# Nanobody replacements against an HTH OST-type domain

The binder covered a largely helical surface on an HTH OST-type domain-containing protein from Gammaproteobacteria. A hydrophobic patch near the target's N-terminus led into an acidic stretch of helix.

Target sequence: MSHKEIIHALFDEMASEMASFIKESQSGFNEGWVPATYIKDQLQLKKSAYPQGNKIDNETGWLFATLARYLQDKEKVDFKKIGGRSFYKCK

Starting nanobody (VHH): QVQLQESGGGSVQAGGSLRLSCVASGSSIRNMRMDWYRQAPGKQRELVAGITRFGNENYGDFVKGRFTISRDNAKNTVYLQMDSLKPEDTAVYYCAALVISAERGVSVYWGHGTQVTVSS

Backbone model:
């Protein structure tokens, strides 16, 4: 495999891991809507090694945001906002 | 390690179907990403389909809904259902397994390939 092929494969695996965690977590939340803060806390994704122009230690969630957007664009999760809080649910 | 053996290739008329199988031995595929690649003469190898350890599927753009990857972890087998075959699908199809570990990173294992030939 080329580096390109491996990078894309690893990204798919990271996204799939997060989707599986969301699915497993749904029974603990009203109507299966898992808060973004819960996901970030449990998977330790509050701090990201991939900031975009921000402080690394305090500009958290870039890896989470990237994976969550990928899952949403692939129609693997639904997204909603309630009172300024973000929630996810596997389709 | 893991050893991969493809089967189900052959010759078919355009518009036909084939089902490829990839049987693994030596290790369980339960924790592996499994891919199908193809290579036609004079072309670069390209991803056909991939399936994560949890069953999430991805396809090459050229597939356009014609192929379906699936896995049966109990049978240690990955499948590629190919429908609406075109002459441009003529290639050797390879099964690949990716194993991820903290110590070694990514290890890749390849099958020997199976020929698919689609006639006009």

All structures and effects here were computed, and none was confirmed by experiment. Numbering runs sequentially along each chain, not by an antibody scheme. Each variant was made from and compared with the template, the best design up to that point.

## N to D at position 56

In binder CDR2, N56 lay against target S16 and hydrogen-bonded to it. The replacement was predicted to improve binding and was carried forward. D56 kept those contacts and added a salt bridge to target K76, while the backbone of binder E57 gained a hydrogen bond to target K74. A similarly sized but charged side chain probably suited the nearby lysine.

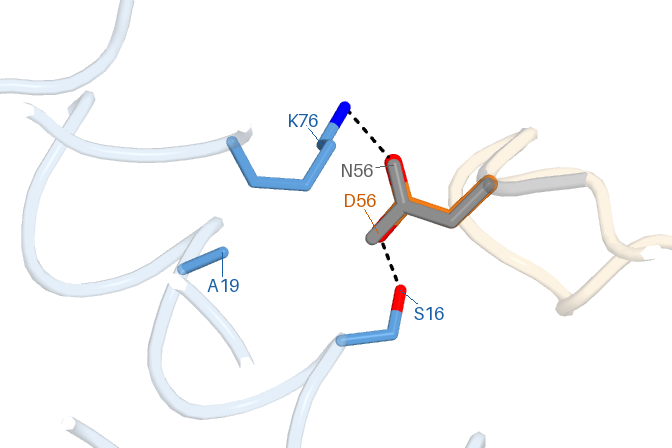
N to D at position 56 near target S16, A19 and K76, with the old side chain gray, the new one orange and target residues blue. Each close-up shows one of several predicted models, with close polar atoms joined by dashes; a bond that most other predictions lack is treated as absent in the text.

## R to K at position 33, T to I at position 52, I to V at position 100

Binder R33, in CDR1, rested on target A9 and E13 and formed salt bridges with D12 and E13. Binder T52 touched target D12, E13 and S16, hydrogen-bonding to the serine, and binder I100, in CDR3, met target L10. The predicted binding call was a large loss. No reliable placement emerged, so the cause was unclear, although isoleucine lacks threonine's hydroxyl.

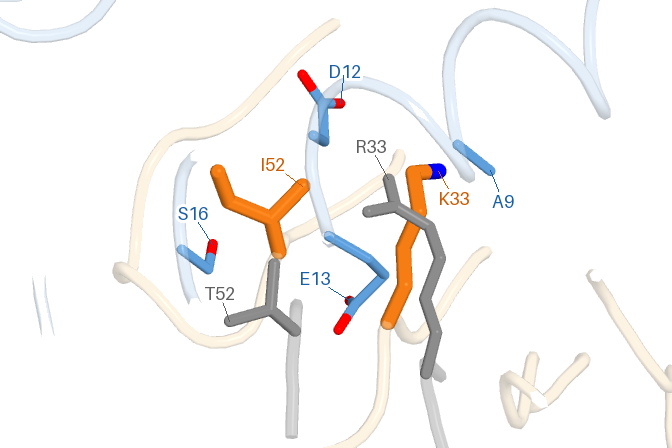
R to K at position 33 and T to I at position 52, near target A9, D12, E13 and S16.

## R to L at position 33, R to K at position 53, V to L at position 108

Binder R33 and R53 paired with target acids, R53 with E17, while binder V108 lay on target M1. These replacements seemed to diminish predicted affinity sharply. The complex was uncertain; removing a positive charge opposite target D12 and E13 may have contributed.

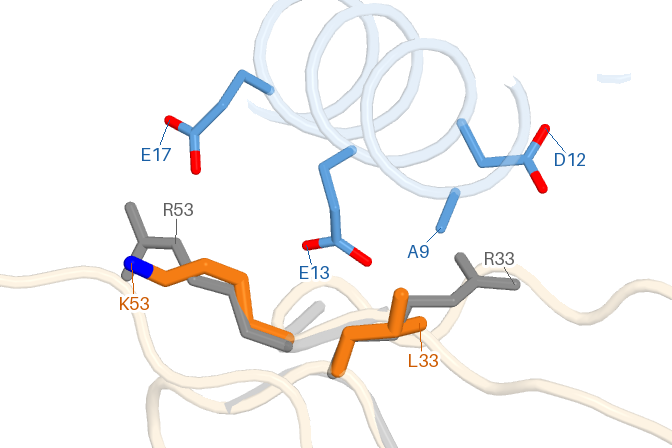
R to L at position 33 and R to K at position 53, overlaid on the template's pose near target A9, D12, E13 and E17.

## V to I at position 106

In binder CDR3, V106 touched target I6 and L10. Modelled binding strength seemed level with the template's, so valine stayed. I106 retained only L10. Binder N58 gained a hydrogen bond to target Y70 as binder E57 lost its bond to target K74, suggesting an even trade.

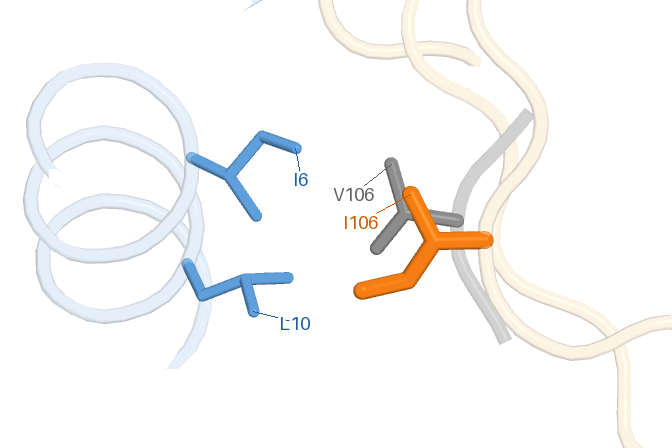
V to I at position 106, beside target I6 and L10.

## R to M at position 33, V to P at position 106

Binder R33 engaged target D12 and E13, and binder V106 the hydrophobic patch. This variant greatly reduced predicted binding and could not be docked with confidence. Methionine cannot form salt bridges and proline constrains a loop, so either might have mattered.

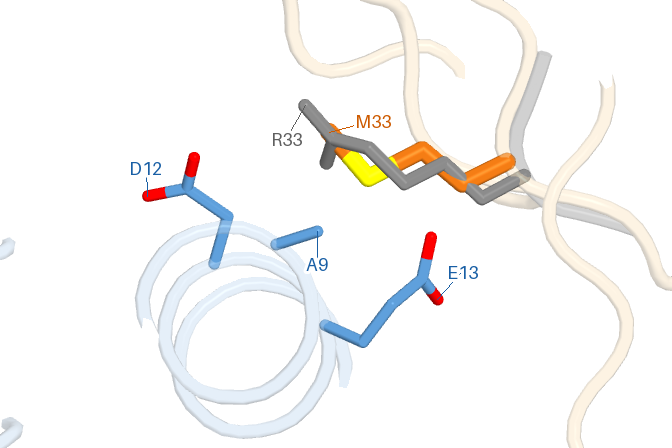
R to M at position 33, near target A9, D12 and E13.

## D to E at position 35, T to N at position 52, F to A at position 54

Binder D35 grazed target M1, binder T52 bonded to target S16, and binder F54 covered target E17 and S20. The computed call was a heavy loss. Without a dependable structure, disturbed CDR2 packing was only one possible reason.

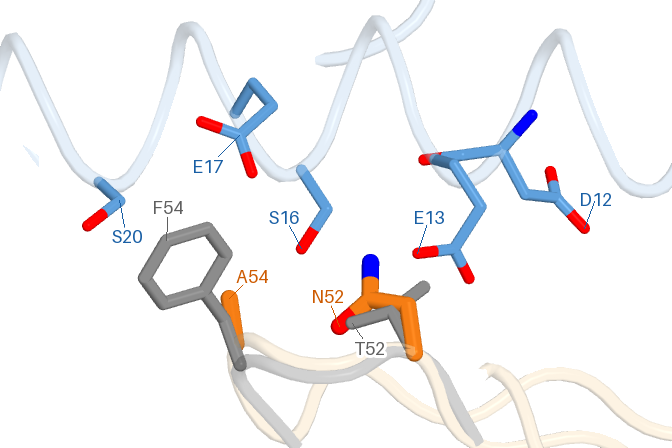
T to N at position 52 and F to A at position 54, overlaid on the template's pose near target D12, E13, S16, E17 and S20.

## E to P at position 57, N to T at position 58

In binder CDR2, E57 reached target K74 through its backbone, and N58 brushed target D12 and K74. The pair seemed to enhance predicted affinity, and both entered the template. T58 hydrogen-bonded to target D12, while P57 lightly touched target K76. The hydroxyl's bond or a stiffer backbone may have helped, but neither was tested alone.

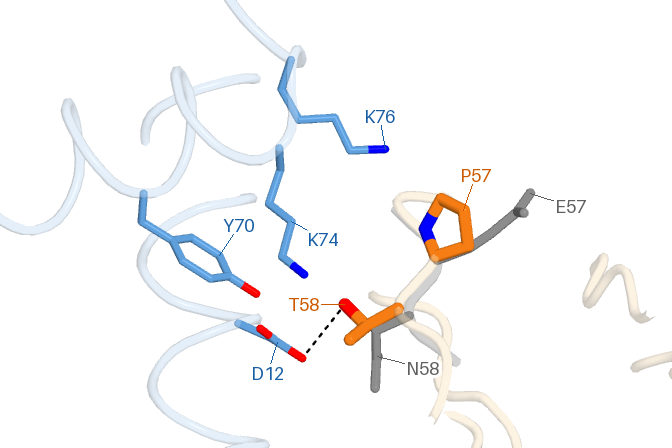
E to P at position 57 and N to T at position 58, near target D12, Y70, K74 and K76.

## S to L at position 107

Binder S107, in CDR3, had no lasting contact with the target. Predicted binding strength stayed about level, and the template was kept. Leucine also stayed clear of the target, which probably explained the indifference.

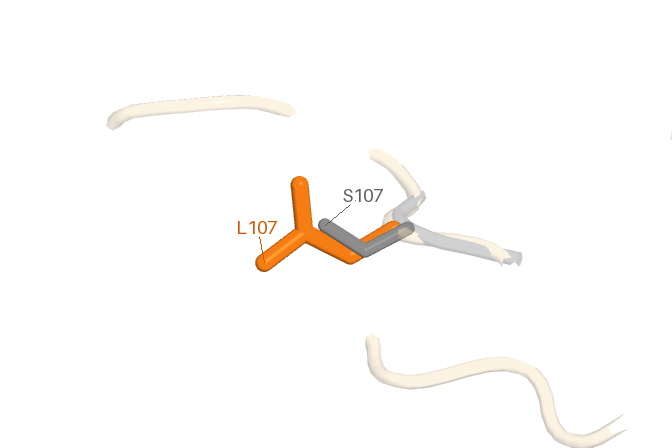
S to L at position 107, with no target residue close enough to draw.

## D to N at position 35, I to E at position 100

Binder D35 skimmed target M1, and binder I100 lay against target L10 and E13. The variant cut predicted binding severely, leaving its placement unresolved. A carboxylate between a leucine and another acid would plausibly be unfavorable, though position 35 changed too.

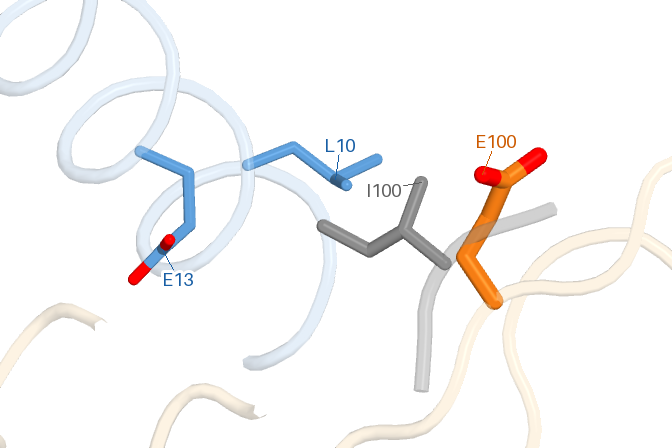
I to E at position 100, overlaid on the template's pose beside target L10 and E13.

## D to R at position 35, F to Y at position 54

Binder D35 only just reached target M1, while the ring of binder F54 met target E17 and S20. The modelled call was a major loss, with no trustworthy complex. Arginine may have crowded the interface or repelled nearby binder R33, but tyrosine could not be excluded as the cause.

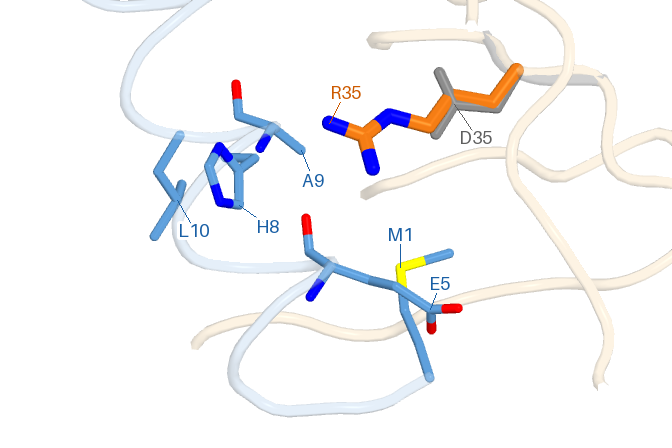
D to R at position 35, overlaid on the template's pose near target M1, E5, H8, A9 and L10.

## V to I at position 106, with P57 and T58 present

Binder V106 still touched target I6 and L10. Isoleucine seemed to leave predicted affinity intact and was not adopted. It again met only L10, and binder L98 lost contact with target M1. The extra carbon apparently offered no net packing advantage.

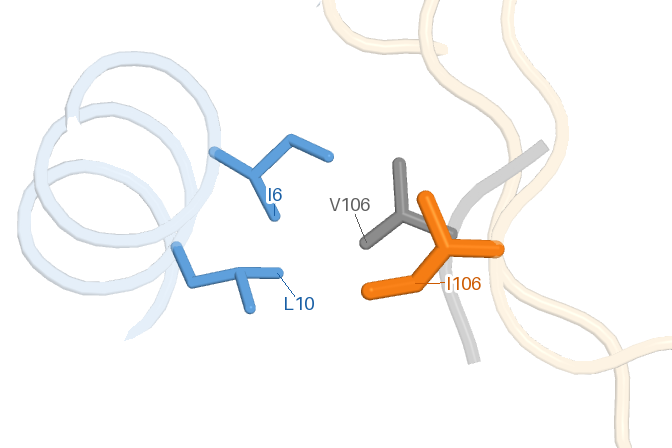
V to I at position 106, next to target I6 and L10.

## F to N at position 54

Binder F54 rested on target E17 and S20. Computed binding strength seemed level with the template's, which remained unchanged. N54 hydrogen-bonded to both residues, so polar bonds apparently compensated for the lost ring on this polar surface.

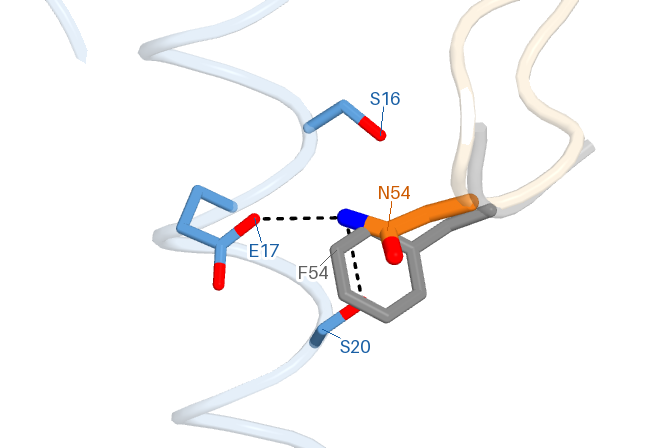
F to N at position 54, near target S16, E17 and S20.

## R to Y at position 33, T to P at position 52, P to R at position 57

Binder R33 and T52 both met target D12 and E13, and binder P57 brushed target K76. These replacements reduced predicted binding drastically, and no convincing arrangement emerged. Lost charge, a distorted CDR2 or an arginine near the target's lysines could each have contributed.

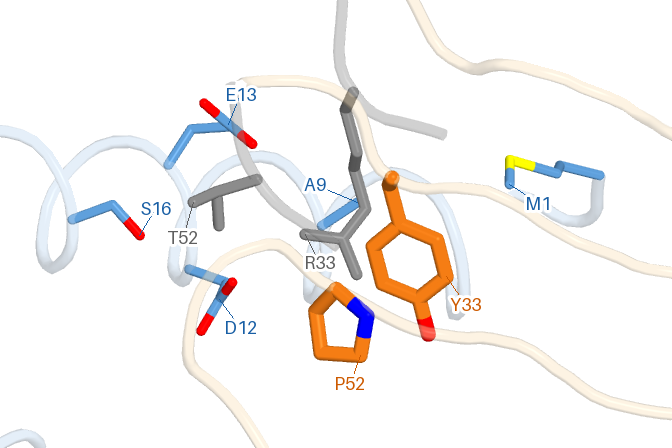
R to Y at position 33 and T to P at position 52, near target M1, A9, D12, E13 and S16.

## T to Y at position 52, R to H at position 53

Binder T52 sat close against the target helix, and binder R53 paired with target E17. The predicted call was a steep loss. The structure was unreliable, but tyrosine may have been too bulky, and mostly neutral histidine would replace a salt bridge poorly.

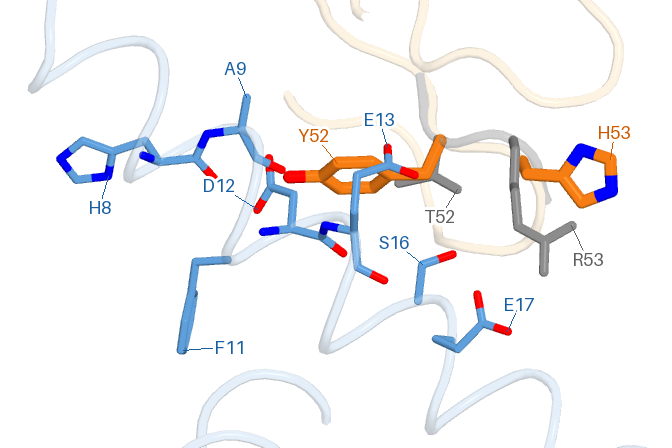
T to Y at position 52 and R to H at position 53, overlaid on the template's pose near target residues including D12, E13, S16 and E17.

## F to H at position 54, V to I at position 106, S to L at position 107

Binder F54 covered target E17 and S20, binder V106 met target I6 and L10, and binder S107 had no steady partner. Together the replacements seemed to enhance modelled affinity, and all were carried forward.

H54 lay against target S16, E17 and S20 and hydrogen-bonded to E17. I106 touched target L10, L107 remained free, and binder W110 lost contact with target M1. The CDR3 replacements had each been neutral alone, which pointed toward histidine's combination of ring and polarity, although no variant isolated it.

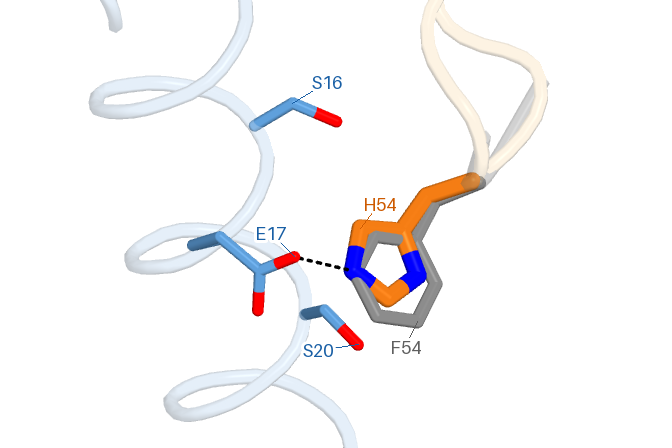
F to H at position 54, beside target S16, E17 and S20.

## L to E at position 98, V to S at position 108

In binder CDR3, L98 and V108 both lay on target M1. Predicted binding strength seemed far lower than the template's. E98 still reached the methionine, but S108 only grazed it. Binder Y37 lost M1 as well, and binder T58 lost a hydrogen bond it had formed with target K74. Polar side chains probably made a poor cradle for methionine.

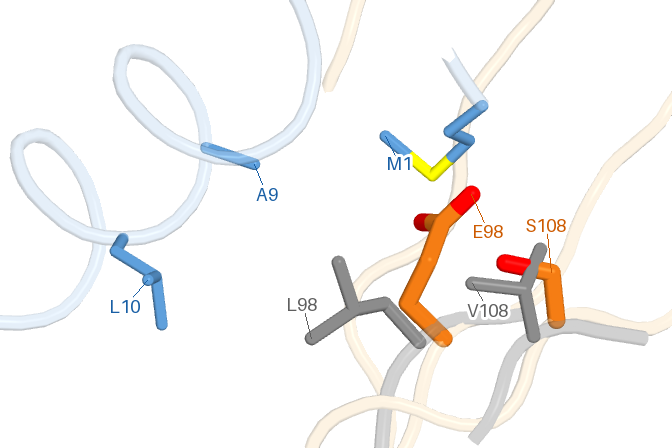
L to E at position 98 and V to S at position 108, near target M1, A9 and L10.

## R to K at position 33, R to Y at position 53, D to Q at position 56

Binder R33, R53 and D56 formed salt bridges with target D12 and E13, E17, and K76, respectively. The variant reduced computed binding greatly and had no well-defined position on the target. Disturbing several charge pairs at once was a likely reason.

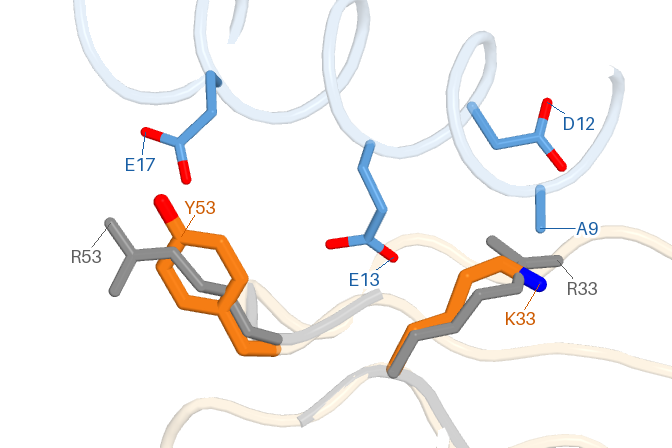
R to K at position 33 and R to Y at position 53, overlaid on the template's pose near target A9, D12, E13 and E17.

## R to K at position 33, P to Q at position 57

Binder R33 bridged target D12 and E13, and the backbone of binder P57 now bonded to target K74. The predicted call was a loss. K33 touched target A9, D12 and E13 without salt bridges, and Q57 merely brushed target K76. Binder W110 regained target M1 as binder L98 lost it. Lysine probably could not span the acids as arginine's broad guanidinium did, though the lost backbone bond may also have counted.

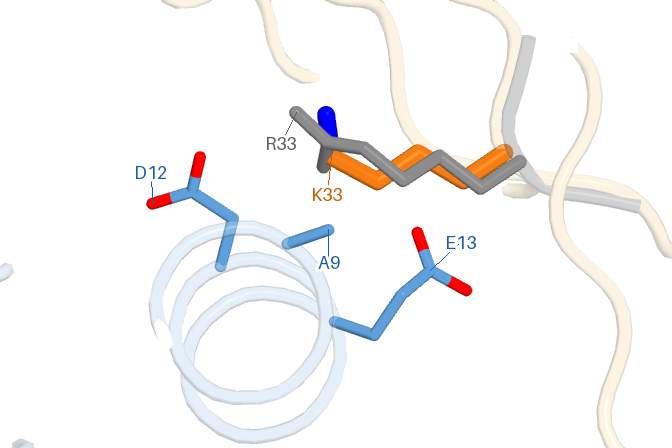
R to K at position 33, near target A9, D12 and E13.

## V to R at position 99

Binder V99, in CDR3, made no sustained target contact. Arginine seemed to leave predicted affinity intact and was not retained. It found no partner either, probably because this position faced away. Binder W110 again took over from L98 in touching target M1.

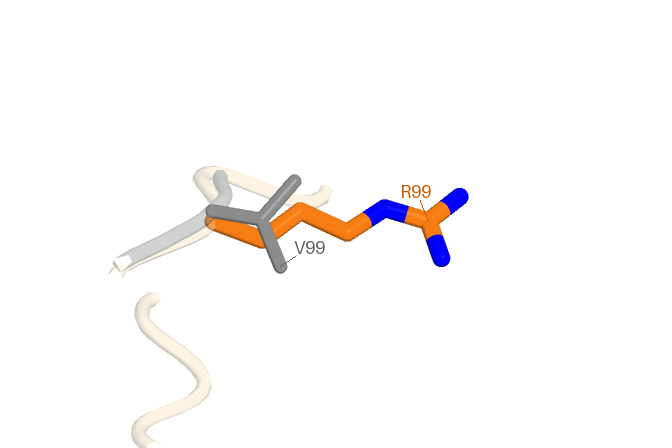
V to R at position 99, with no target residue near enough to show.

## The final design

The best design carried H54, D56, P57, T58, I106 and L107. Its modelled interface was confident, and it was predicted to bind far better than the starting nanobody.

Final sequence: QVQLQESGGGSVQAGGSLRLSCVASGSSIRNMRMDWYRQAPGKQRELVAGITRHGDPTYGDFVKGRFTISRDNAKNTVYLQMDSLKPEDTAVYYCAALVISAERGILVYWGHGTQVTVSS

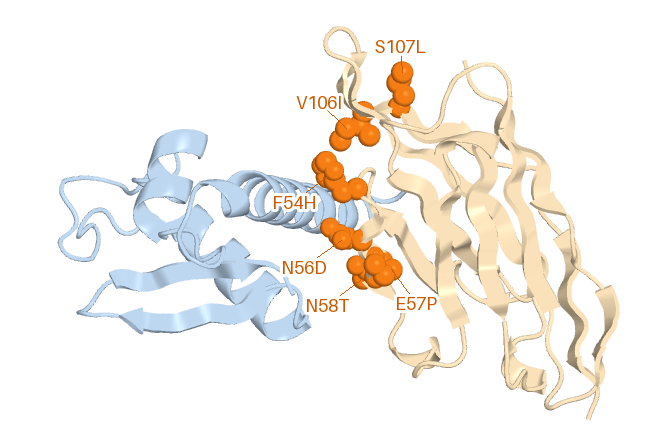
The final complex, with the target pale blue, the binder pale orange and side chains that differ from the start as orange spheres.

## What the target wanted

The predictions favored positive charge along the target's acidic helix, with binder R33 facing D12 and E13 and binder R53 facing E17. Binder R45, never varied, paired with target E5. Small, polar T52 fitted against target S16. Every variant that altered binder position 33, 35, 52 or 53 fared worse, though always alongside other replacements.

The predicted gains all involved CDR2. They favored aspartate at binder position 56 for target S16 and K76, and proline with threonine at 57 and 58 for target K74 and D12. Position 54 accepted a ring or a hydrogen-bonding group, and histidine offered both.

Near the target's N-terminus, the predictions favored hydrophobic cover: binder Y37, L98 and V108 around M1, and I100 with valine or isoleucine at 106 against L10. Binder positions 99 and 107 tolerated the replacements tried. They argued against acidic or small polar groups on that hydrophobic patch, bulk at position 52, and giving up the arginine salt bridges.